# Mutating a minibinder against a Hymenobacter DUF4296 protein

A largely helical surface that mixes hydrophobic side chains with acidic and basic ones poses a chemical problem: a binder must cover the former without leaving the latter buried and unpaired. The target here was such a surface, on a DUF4296 domain-containing protein from Hymenobacter. All structures and changes in binding were computed, not measured.

Target sequence: MKRYSFRLLGWLSALSLLVAACQKPEEVPVPQQLIPRDKMVSLLIEMHLLEARTDAASLPTDSARALFRQQQKNVYWRYEVSDSAFVQSYRYYATHEKDLDDIYATVVDSLSLREARQQEPGSPPPHR

Starting 70-residue minibinder: MKRIKIKVEGEDEEIIKRLEKAKEKGYAPEFAARLIYQLAKKNNKSIRIELIIEDDDNYYYYFEFEYKKK

Structure prediction before any mutation:
């Protein structure tokens, strides 16, 4: 009478890989100049529109990157923010998933609406 | 100077192609990655994006944006 009814001796062979994915803790302090969500929405829309316009200009890659950086600084200036405040605020919101989700829901809707209007019959081409 | 690496997996091939195009251009690939994630999530499409940003002080940040279709 020798029966293995059931045995709970399975090391889960889930030794997929022993890779340390993150070397440093992902800790992003609250920026001293945290950009409010509404302003972050506007800035992100501007950056995505700038990317699209830069791409449409059909410039050589190095010229396109230089133009994008120059115009990005103009966006910061017009919105009265520093680039460090923007980068720190973006990183803060990115580590707070609900906050970045809320910001980008508005960004996505705004960009989708603009794309639909450009494809409407009778829409004038952008000349000015 | 920032260094940015992006890996993407997902079920919507057209959206993934848009992100791969943005990576190739290199203007603002980190913004493109988050936009693509939000579009996939809005459309209830499974997607996983790994975003690694290495900044000038030899610190790096690892972000994983994952949505699984319900």
């Amino acid at each position: 009478m020798k029966r293995y009814s059931f045995r709970l001796l399975g090391w889960l062979s889930a030794l997929s890989l022993l890779v340390a994915a993150c070397q440093k803790p992902e800790e992003v302090p609250v920026p001293q100049q945290l950009i409010p969500r509404d302003k972050m929405v506007s800035l992100l829309i501007e950056m995505h529109l700038l990317e699209a316009r830069t791409d449409a200009a059909s410039l050589p890659t190095d010229s396109a990157r230089a133009l994008f950086r120059q115009q990005q600084k103009n966006v910061y200036w017009r919105y009265e923010v520093s680039d460090s405040a923007f980068v720190q605020s973006y990183r803060y919101y990115a580590t707070h998933e609900k906050d970045l989700d809320d910001i980008y829901a508005t960004v996505v809707d705004s960009l989708s609406l603009r794309e639909a209007r450009q494809q409407e019959p009778g829409s004038p081409p952008p000349h000015r | 100077m920032k260094r940015i690496k992006i890996k993407v997996e997902g079920e919507d091939e057209e959206i993934i192609k848009r992100l791969e195009k943005a990576k190739e251009k290199g203007y603002a690939p980190e913004f493109a990655a988050r936009l693509i994630y939000q579009l996939a999530k809005k459309n209830n499409k499974s997607i996983r994006i790994e975003l690694i940003i290495e900044d000038d002080d030899n610190y790096y940040y690892y972000f994983e944006f994952e949505y699984k279709k319900k």

Each step mutated the best binder so far, called the reference.

## p.Tyr62Ile

Binder Tyr62, in strand 3, had no steady target contact. Replacing it with isoleucine gave neither a better nor a poorer predicted binder, and the reference stood. The pose shifted, but Ile62 also lacked a lasting partner.

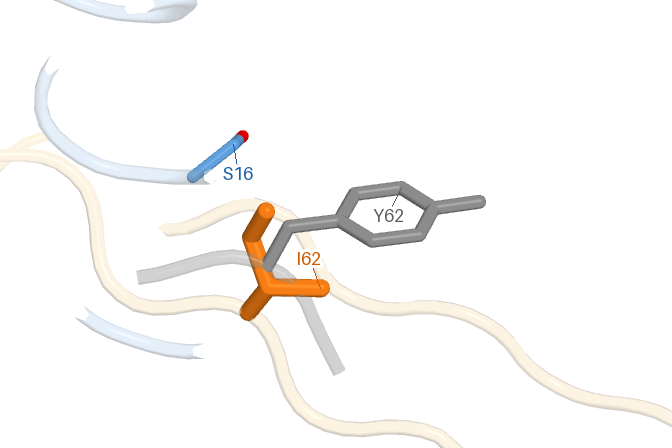
Binder p.Tyr62Ile near target Ser16, with the old binder overlaid on the new pose, the old side chain gray, the new one orange and the target blue. The close-ups each come from a single predicted structure, whose polar contacts are dashed; the description keeps to bonds found in a majority of the models.

## p.Lys21Arg/p.Ala28Met

Binder Lys21, in helix 1, had no steady contact, while Ala28, in the following loop, rested on target Phe68. The double mutant was a better predicted binder and became the reference. Arg21 formed a salt bridge with target Asp55, and Met28 packed against target Met47, His48, Glu51 and Phe68. Either the charge pairing or the fuller packing could have been responsible.

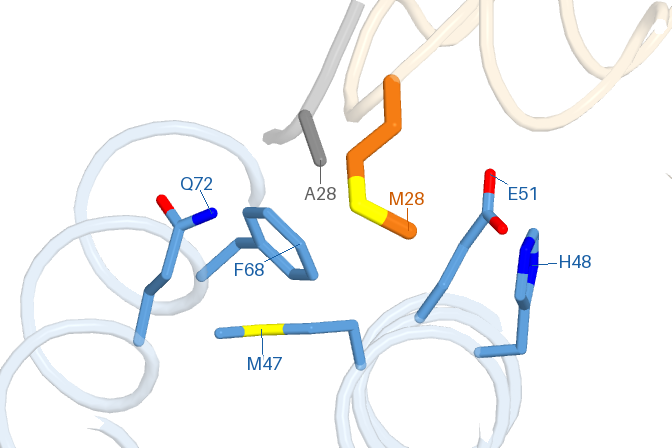
Binder p.Ala28Met among target Met47, His48, Glu51, Phe68 and Gln72.

## p.Tyr27Glu

Binder loop residue Tyr27 lay against target Glu51, Thr54, Asp55, Ala64, Arg65 and Phe68. Glutamate here made a poorer predicted binder, which was dropped. Glu27 kept only the contact with target Phe68, probably because a smaller, acidic side chain could not cover a patch containing carboxylates.

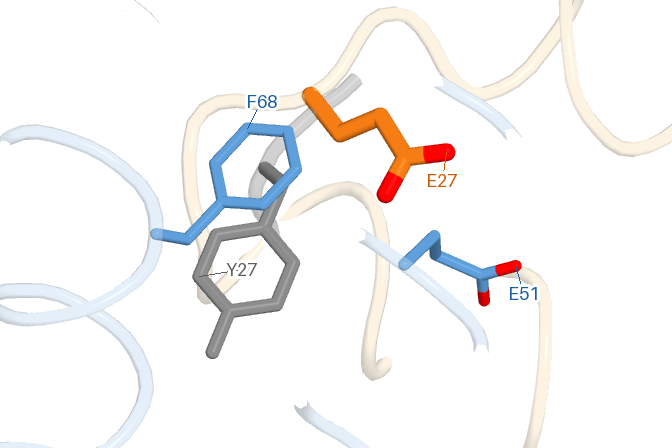
Binder p.Tyr27Glu near target Glu51 and Phe68, with the old binder overlaid on the new pose.

## p.Tyr62Phe

This mutation removed the hydroxyl from binder Tyr62, which had no lasting target partner. The result was a poorer predicted binder and was not kept. Phe62 gained no contact, and binder Met28 and Leu35 lost packing as the pose moved. The contacts did not explain why isoleucine had been tolerated and phenylalanine was not.

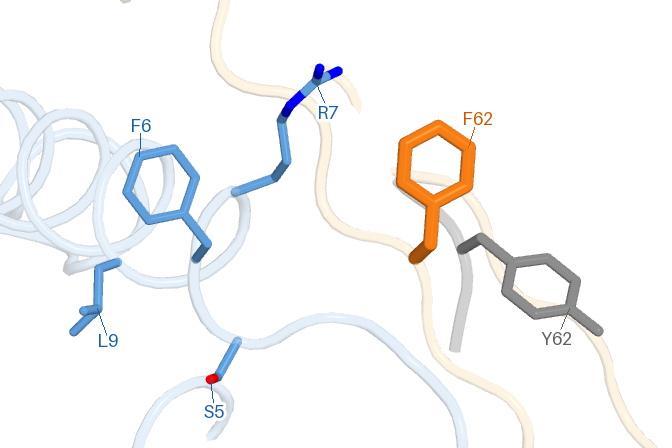
Binder p.Tyr62Phe near target Ser5, Phe6, Arg7 and Leu9.

## p.Ala32Glu/p.Asp57Trp

Binder Ala32, in helix 2, grazed target His48, and loop residue Asp57 had no steady contact. A poorer predicted binder resulted, leaving the reference in place. It adopted a different pose, with a backbone hydrogen bond between Glu32 and target Glu51 and no partner for Trp57. A new carboxylate near an acidic residue may have disfavored the earlier arrangement.

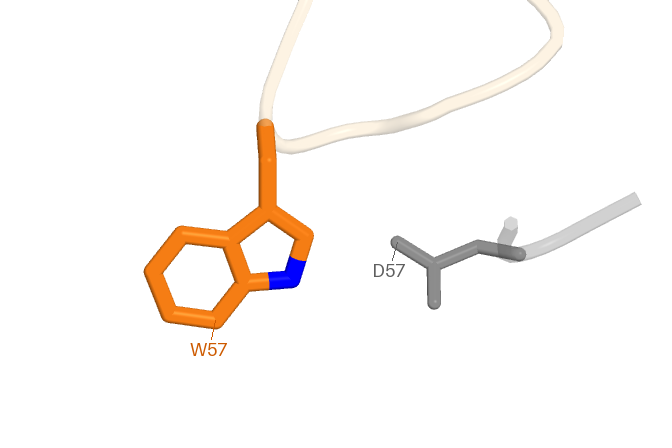
Binder p.Asp57Trp, with the old binder overlaid on the new pose and no target residue close enough to draw.

## p.Phe31Val/p.Lys42Leu

In binder helix 2, Phe31 packed against target Leu44, Phe86, Tyr90 and Tyr104, and Lys42 paired with target Asp109. The mutant was a comparable predicted binder, so the reference stayed. Val31 retained only target Phe86 and Tyr90, and Leu42 brushed target Val108. New contacts, including a salt bridge from binder Arg18 to target Glu51, may have offset the losses.

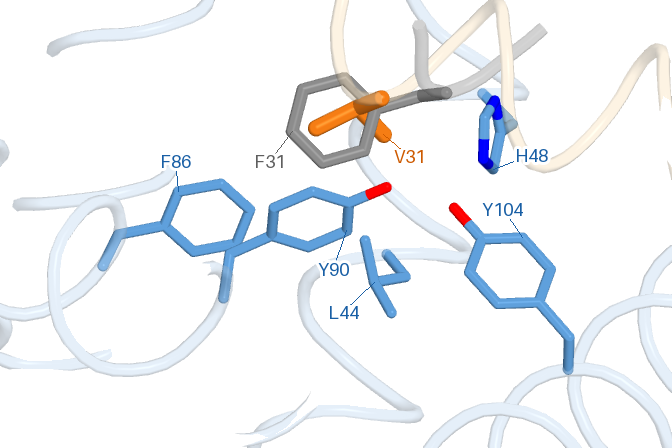
Binder p.Phe31Val among target Leu44, His48, Phe86, Tyr90 and Tyr104.

## p.Tyr37Glu/p.Gln38Asn/p.Tyr61Asn

Binder Gln38, in helix 2, hydrogen-bonded to target Asp101 and packed against Tyr104 and Val108. Binder Tyr37 and Tyr61 only skimmed target Asp101 and Arg91, respectively. Together the mutations produced a far poorer predicted binder and were discarded. Asn38 kept only target Tyr104, and Glu37 and Asn61 had no steady contacts. Shorter reach at 38 and added negative charge near target Asp101 were both plausible causes.

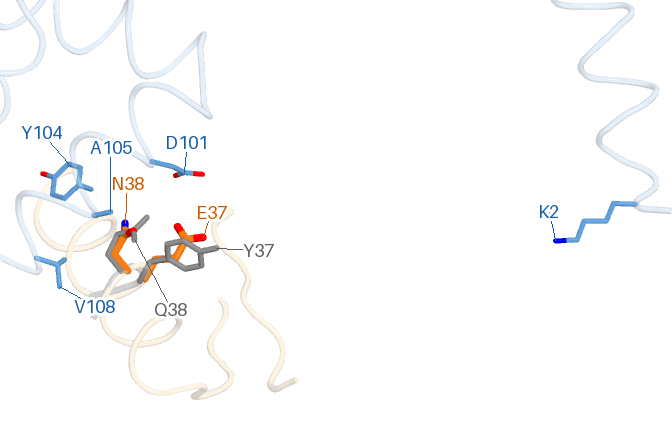
Binder p.Tyr37Glu/p.Gln38Asn near target Asp101, Tyr104, Ala105 and Val108.

## p.Tyr27His/p.Glu30Lys

Binder Tyr27 covered the patch between target Glu51 and Phe68, while Glu30, in helix 2, lightly touched target Tyr90. This variant was a much poorer predicted binder and was set aside. It could not be placed reliably on the target, so contacts could not distinguish the effect of the smaller ring from that of the charge reversal.

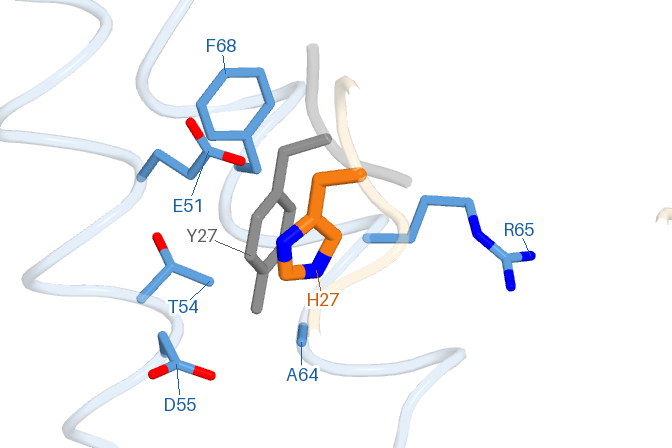
Binder p.Tyr27His with target Glu51, Thr54, Asp55, Ala64, Arg65 and Phe68.

## p.Glu14Lys/p.Tyr27Phe/p.Asp57Glu

Of these binder residues, only Tyr27 steadily touched the target, on the same patch. The triple mutant was an essentially equivalent predicted binder, and the reference was retained. Phe27 preserved all of the tyrosine's packing, while Lys14 and Glu57 stayed unengaged. The ring therefore seemed to matter more than its hydroxyl in this background.

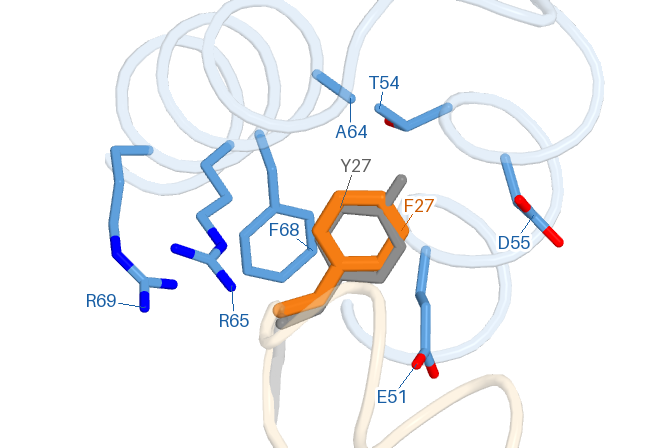
Binder p.Tyr27Phe with target Glu51, Thr54, Asp55, Ala64, Arg65 and Phe68.

## p.Leu35Trp/p.Asp57Glu/p.Tyr61Met

Binder Leu35, in helix 2, sat against target His48, Tyr104, Val108 and Leu111. Binder Asp57 had no steady partner, and Tyr61 grazed target Arg91. The combination yielded a far poorer predicted binder and was abandoned. No dependable pose emerged. Tryptophan may have overfilled the leucine's site, although that mutation was not tested alone.

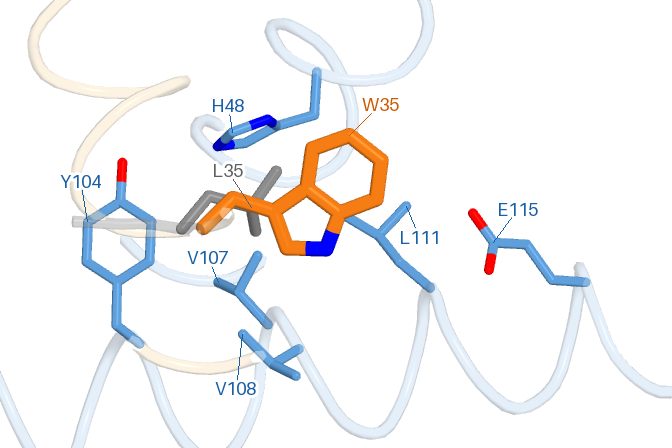
Binder p.Leu35Trp among target His48, Tyr104, Val108 and Leu111.

## p.Tyr60Arg

Binder Tyr60, in strand 3, made no persistent target contact. With arginine there, the design was about as good a predicted binder as the reference, which remained. Arg60 found no partner either, consistent with a position outside the interface in this pose.

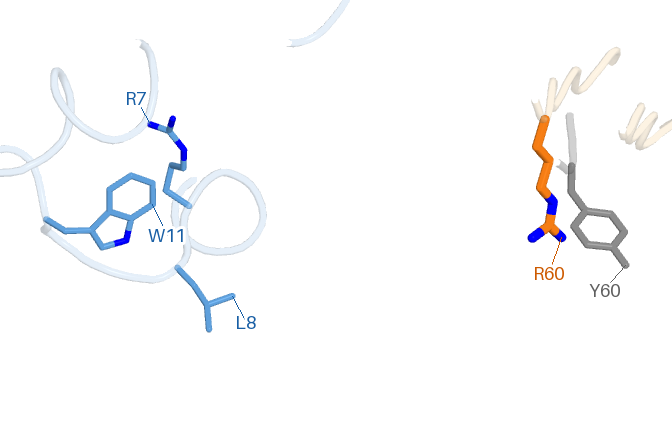
Binder p.Tyr60Arg near target Arg7, Leu8 and Trp11.

## p.Phe31Met

Binder Phe31 occupied the hydrophobic cluster of target Leu44, Phe86, Tyr90 and Tyr104. Methionine gave a far better predicted binder, which became the reference. Met31 kept target Leu44, Phe86 and Tyr90 and exchanged Tyr104 for His48. In the shifted pose, binder Tyr27 hydrogen-bonded to target Asp55 and the Glu51 backbone. A flexible chain probably fitted the cluster better than a rigid ring, while reaching farther than valine.

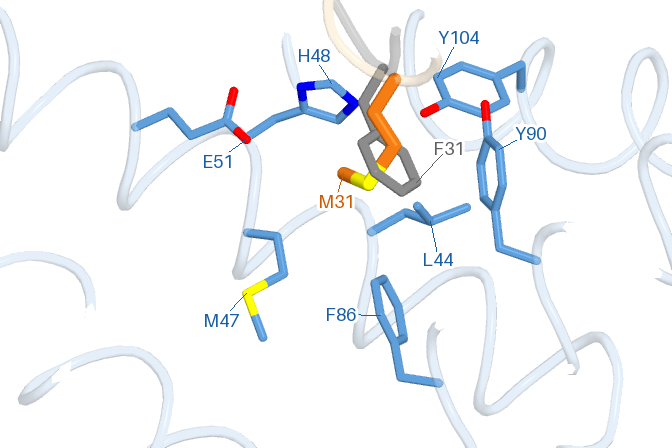
Binder p.Phe31Met among target Leu44, His48, Phe86, Tyr90 and Tyr104.

## p.Lys17Glu/p.Arg18Tyr

Neither Lys17 nor Arg18, in binder helix 1, held a steady target contact. Mutating both left a much poorer predicted binder, which was rejected. Glu17 remained unengaged, and Tyr18 just reached target Glu51. These contacts explained little, though losing positive charge near an acidic surface may have contributed.

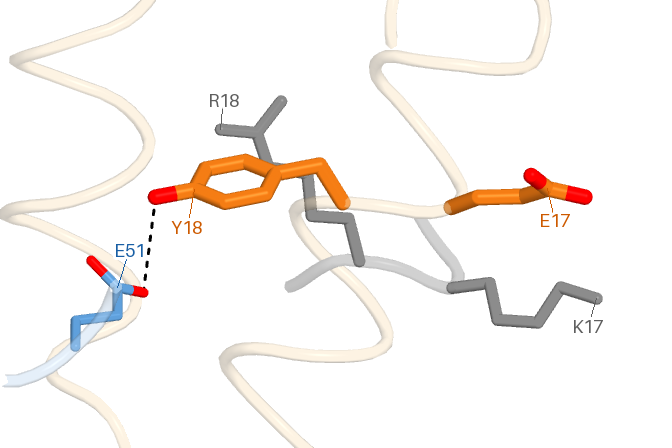
Binder p.Lys17Glu/p.Arg18Tyr near target Glu51.

## p.Met28Leu/p.Tyr60Arg

In the model used for this comparison, binder Met28 lay against target Phe86, Val87 and Tyr90. Binder Tyr60 touched target Leu17 and shared a backbone hydrogen bond with target Tyr4. The mutant was a poorer predicted binder and was not carried forward. Leu28 packed against target Met47 and Phe68, Arg60 had no steady contact, and binder Tyr27 lost its hydrogen bonds. Branching at 28 may have displaced the loop, but the loss of Tyr60 could also have mattered.

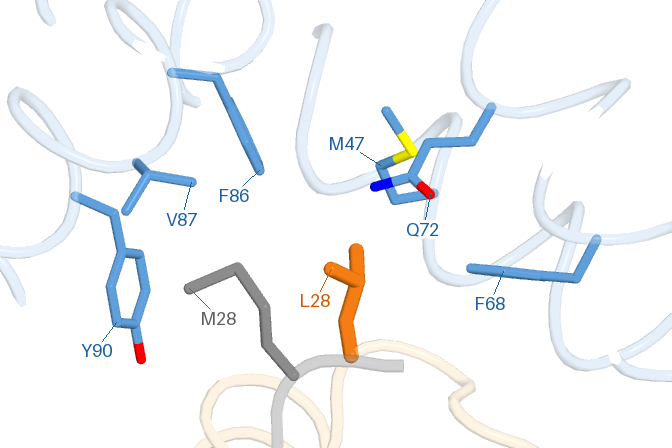
Binder p.Met28Leu with target Met47, Phe68, Phe86, Val87 and Tyr90.

## p.Ile15Leu/p.Arg18Tyr/p.Gln38His

Binder Ile15 and Arg18 lacked steady contacts, whereas Gln38 hydrogen-bonded to target Asp101 and leaned on Tyr104. This design was a better predicted binder and took over as the reference. Tyr18 hydrogen-bonded to target Glu51 and packed against it and Ala52. His38 packed against target Asp101, Tyr104 and Val108, while Leu15 stayed unengaged. The rings probably added useful coverage, but Tyr18 had fared badly alongside Glu17, and no mutation could be credited alone.

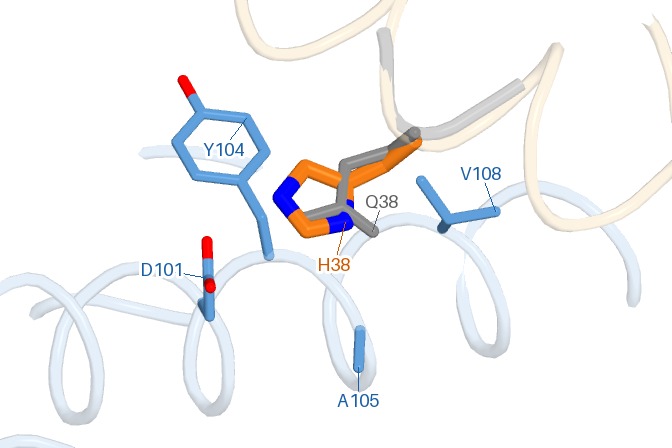
Binder p.Gln38His with target Asp101, Tyr104, Ala105 and Val108.

## p.Tyr27Glu/p.Ala32Ser

Binder Tyr27 now covered target Glu51, Thr54, Asp55, Ala64 and Phe68, and Ala32 grazed target His48 and Glu51. The pair made a poorer predicted binder, so the reference held. Glu27 formed salt bridges with target Arg65 and Arg69, and Ser32 hydrogen-bonded to target Glu51. These polar gains apparently could not replace the ring's packing.

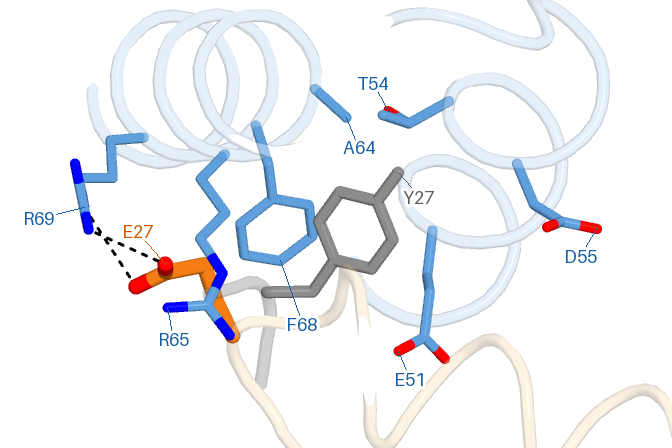
Binder p.Tyr27Glu with target Glu51, Asp55, Arg65, Phe68 and Arg69.

## p.Lys25Leu

Binder Lys25, in helix 1, hydrogen-bonded to the backbone of target Leu59 and rested on Thr61. Leucine produced a far poorer predicted binder and was not adopted. Leu25 packed against target Glu51, Ala64 and Phe68, while binder Tyr27 lost target Glu51, Thr54 and Asp55. The leucine seemed both to forfeit a polar anchor and to compete for the tyrosine's site.

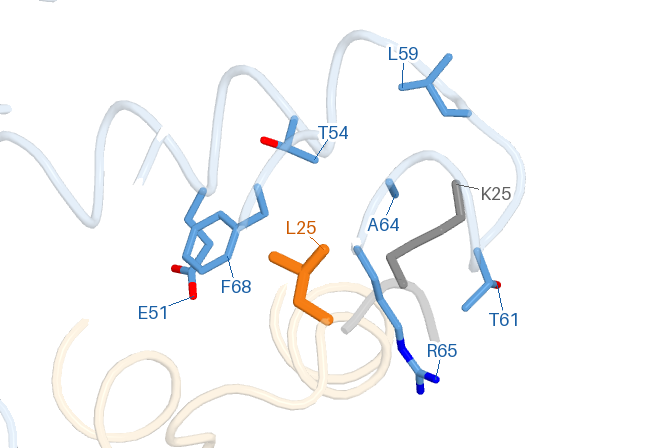
Binder p.Lys25Leu with target Glu51, Leu59, Thr61, Ala64 and Phe68.

## p.Ala22Val/p.Lys25Leu

In binder helix 1, Ala22 skimmed target Glu51, and Lys25 held target Leu59 and Thr61. The outcome was a poorer predicted binder, and the reference was unchanged. Val22 packed against target Glu51 and Asp55, and Leu25 against Ala64 and Phe68. Binder Tyr18 and Tyr27 both lost packing on target Glu51. Valine may have softened the cost of Leu25 without cancelling it.

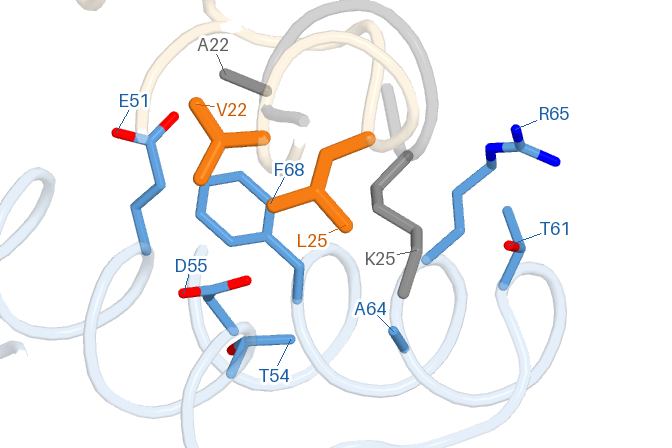
Binder p.Ala22Val/p.Lys25Leu with target Glu51, Asp55, Ala64 and Phe68.

## p.Arg21His/p.Lys25Asn

Binder Arg21 formed a salt bridge with target Asp55, and Lys25 reached the target Leu59 backbone. Shortening both gave a poorer predicted binder, which was not retained. His21 hydrogen-bonded to target Asp55, and Asn25 to target Thr61, with a backbone hydrogen bond to Arg65. Neutral hydrogen bonds probably substituted incompletely for long cationic side chains.

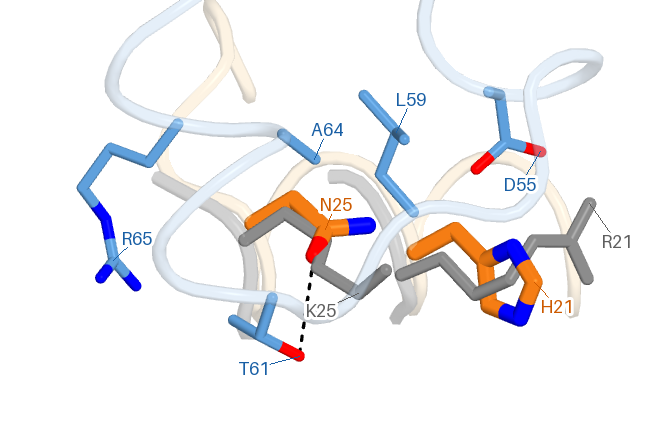
Binder p.Arg21His/p.Lys25Asn with target Asp55, Leu59, Thr61 and Arg65.

## The resulting design

The best design carried p.Ile15Leu/p.Arg18Tyr/p.Lys21Arg/p.Ala28Met/p.Phe31Met/p.Gln38His. It was a far better predicted binder than the starting design, with a confidently modelled interface.

Final sequence: MKRIKIKVEGEDEELIKYLERAKEKGYMPEMAARLIYHLAKKNNKSIRIELIIEDDDNYYYYFEFEYKKK

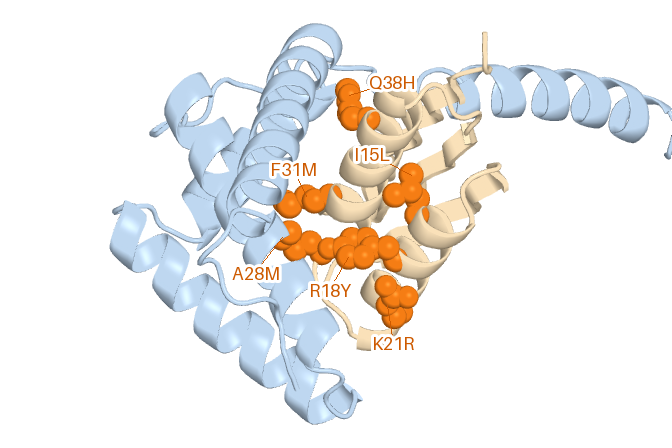
The final complex, with the target pale blue, the binder pale orange and side chains that differ from the start as orange spheres.

## What the predictions favored

The predictions favored flexible hydrophobic side chains at the center of the interface: binder Met31 against target Phe86 and Tyr90, the clearest individual gain, and Met28 against target Met47, His48 and Phe68. Binder position 27 called for tyrosine or phenylalanine over target Glu51, Asp55 and Phe68, with leucine at 35 against target His48 and Tyr104.

Around this core, they favored binder Arg21 opposite target Asp55 and Lys25 at the target Leu59 backbone. Binder Tyr18 at target Glu51 and His38 at target Tyr104 and Val108 were supported only in combination.

The binder changes to avoid were glutamate at 27 and leucine at 25 and, less certainly, tryptophan at 35, asparagine at 38 and added negative charge facing the target's acidic residues.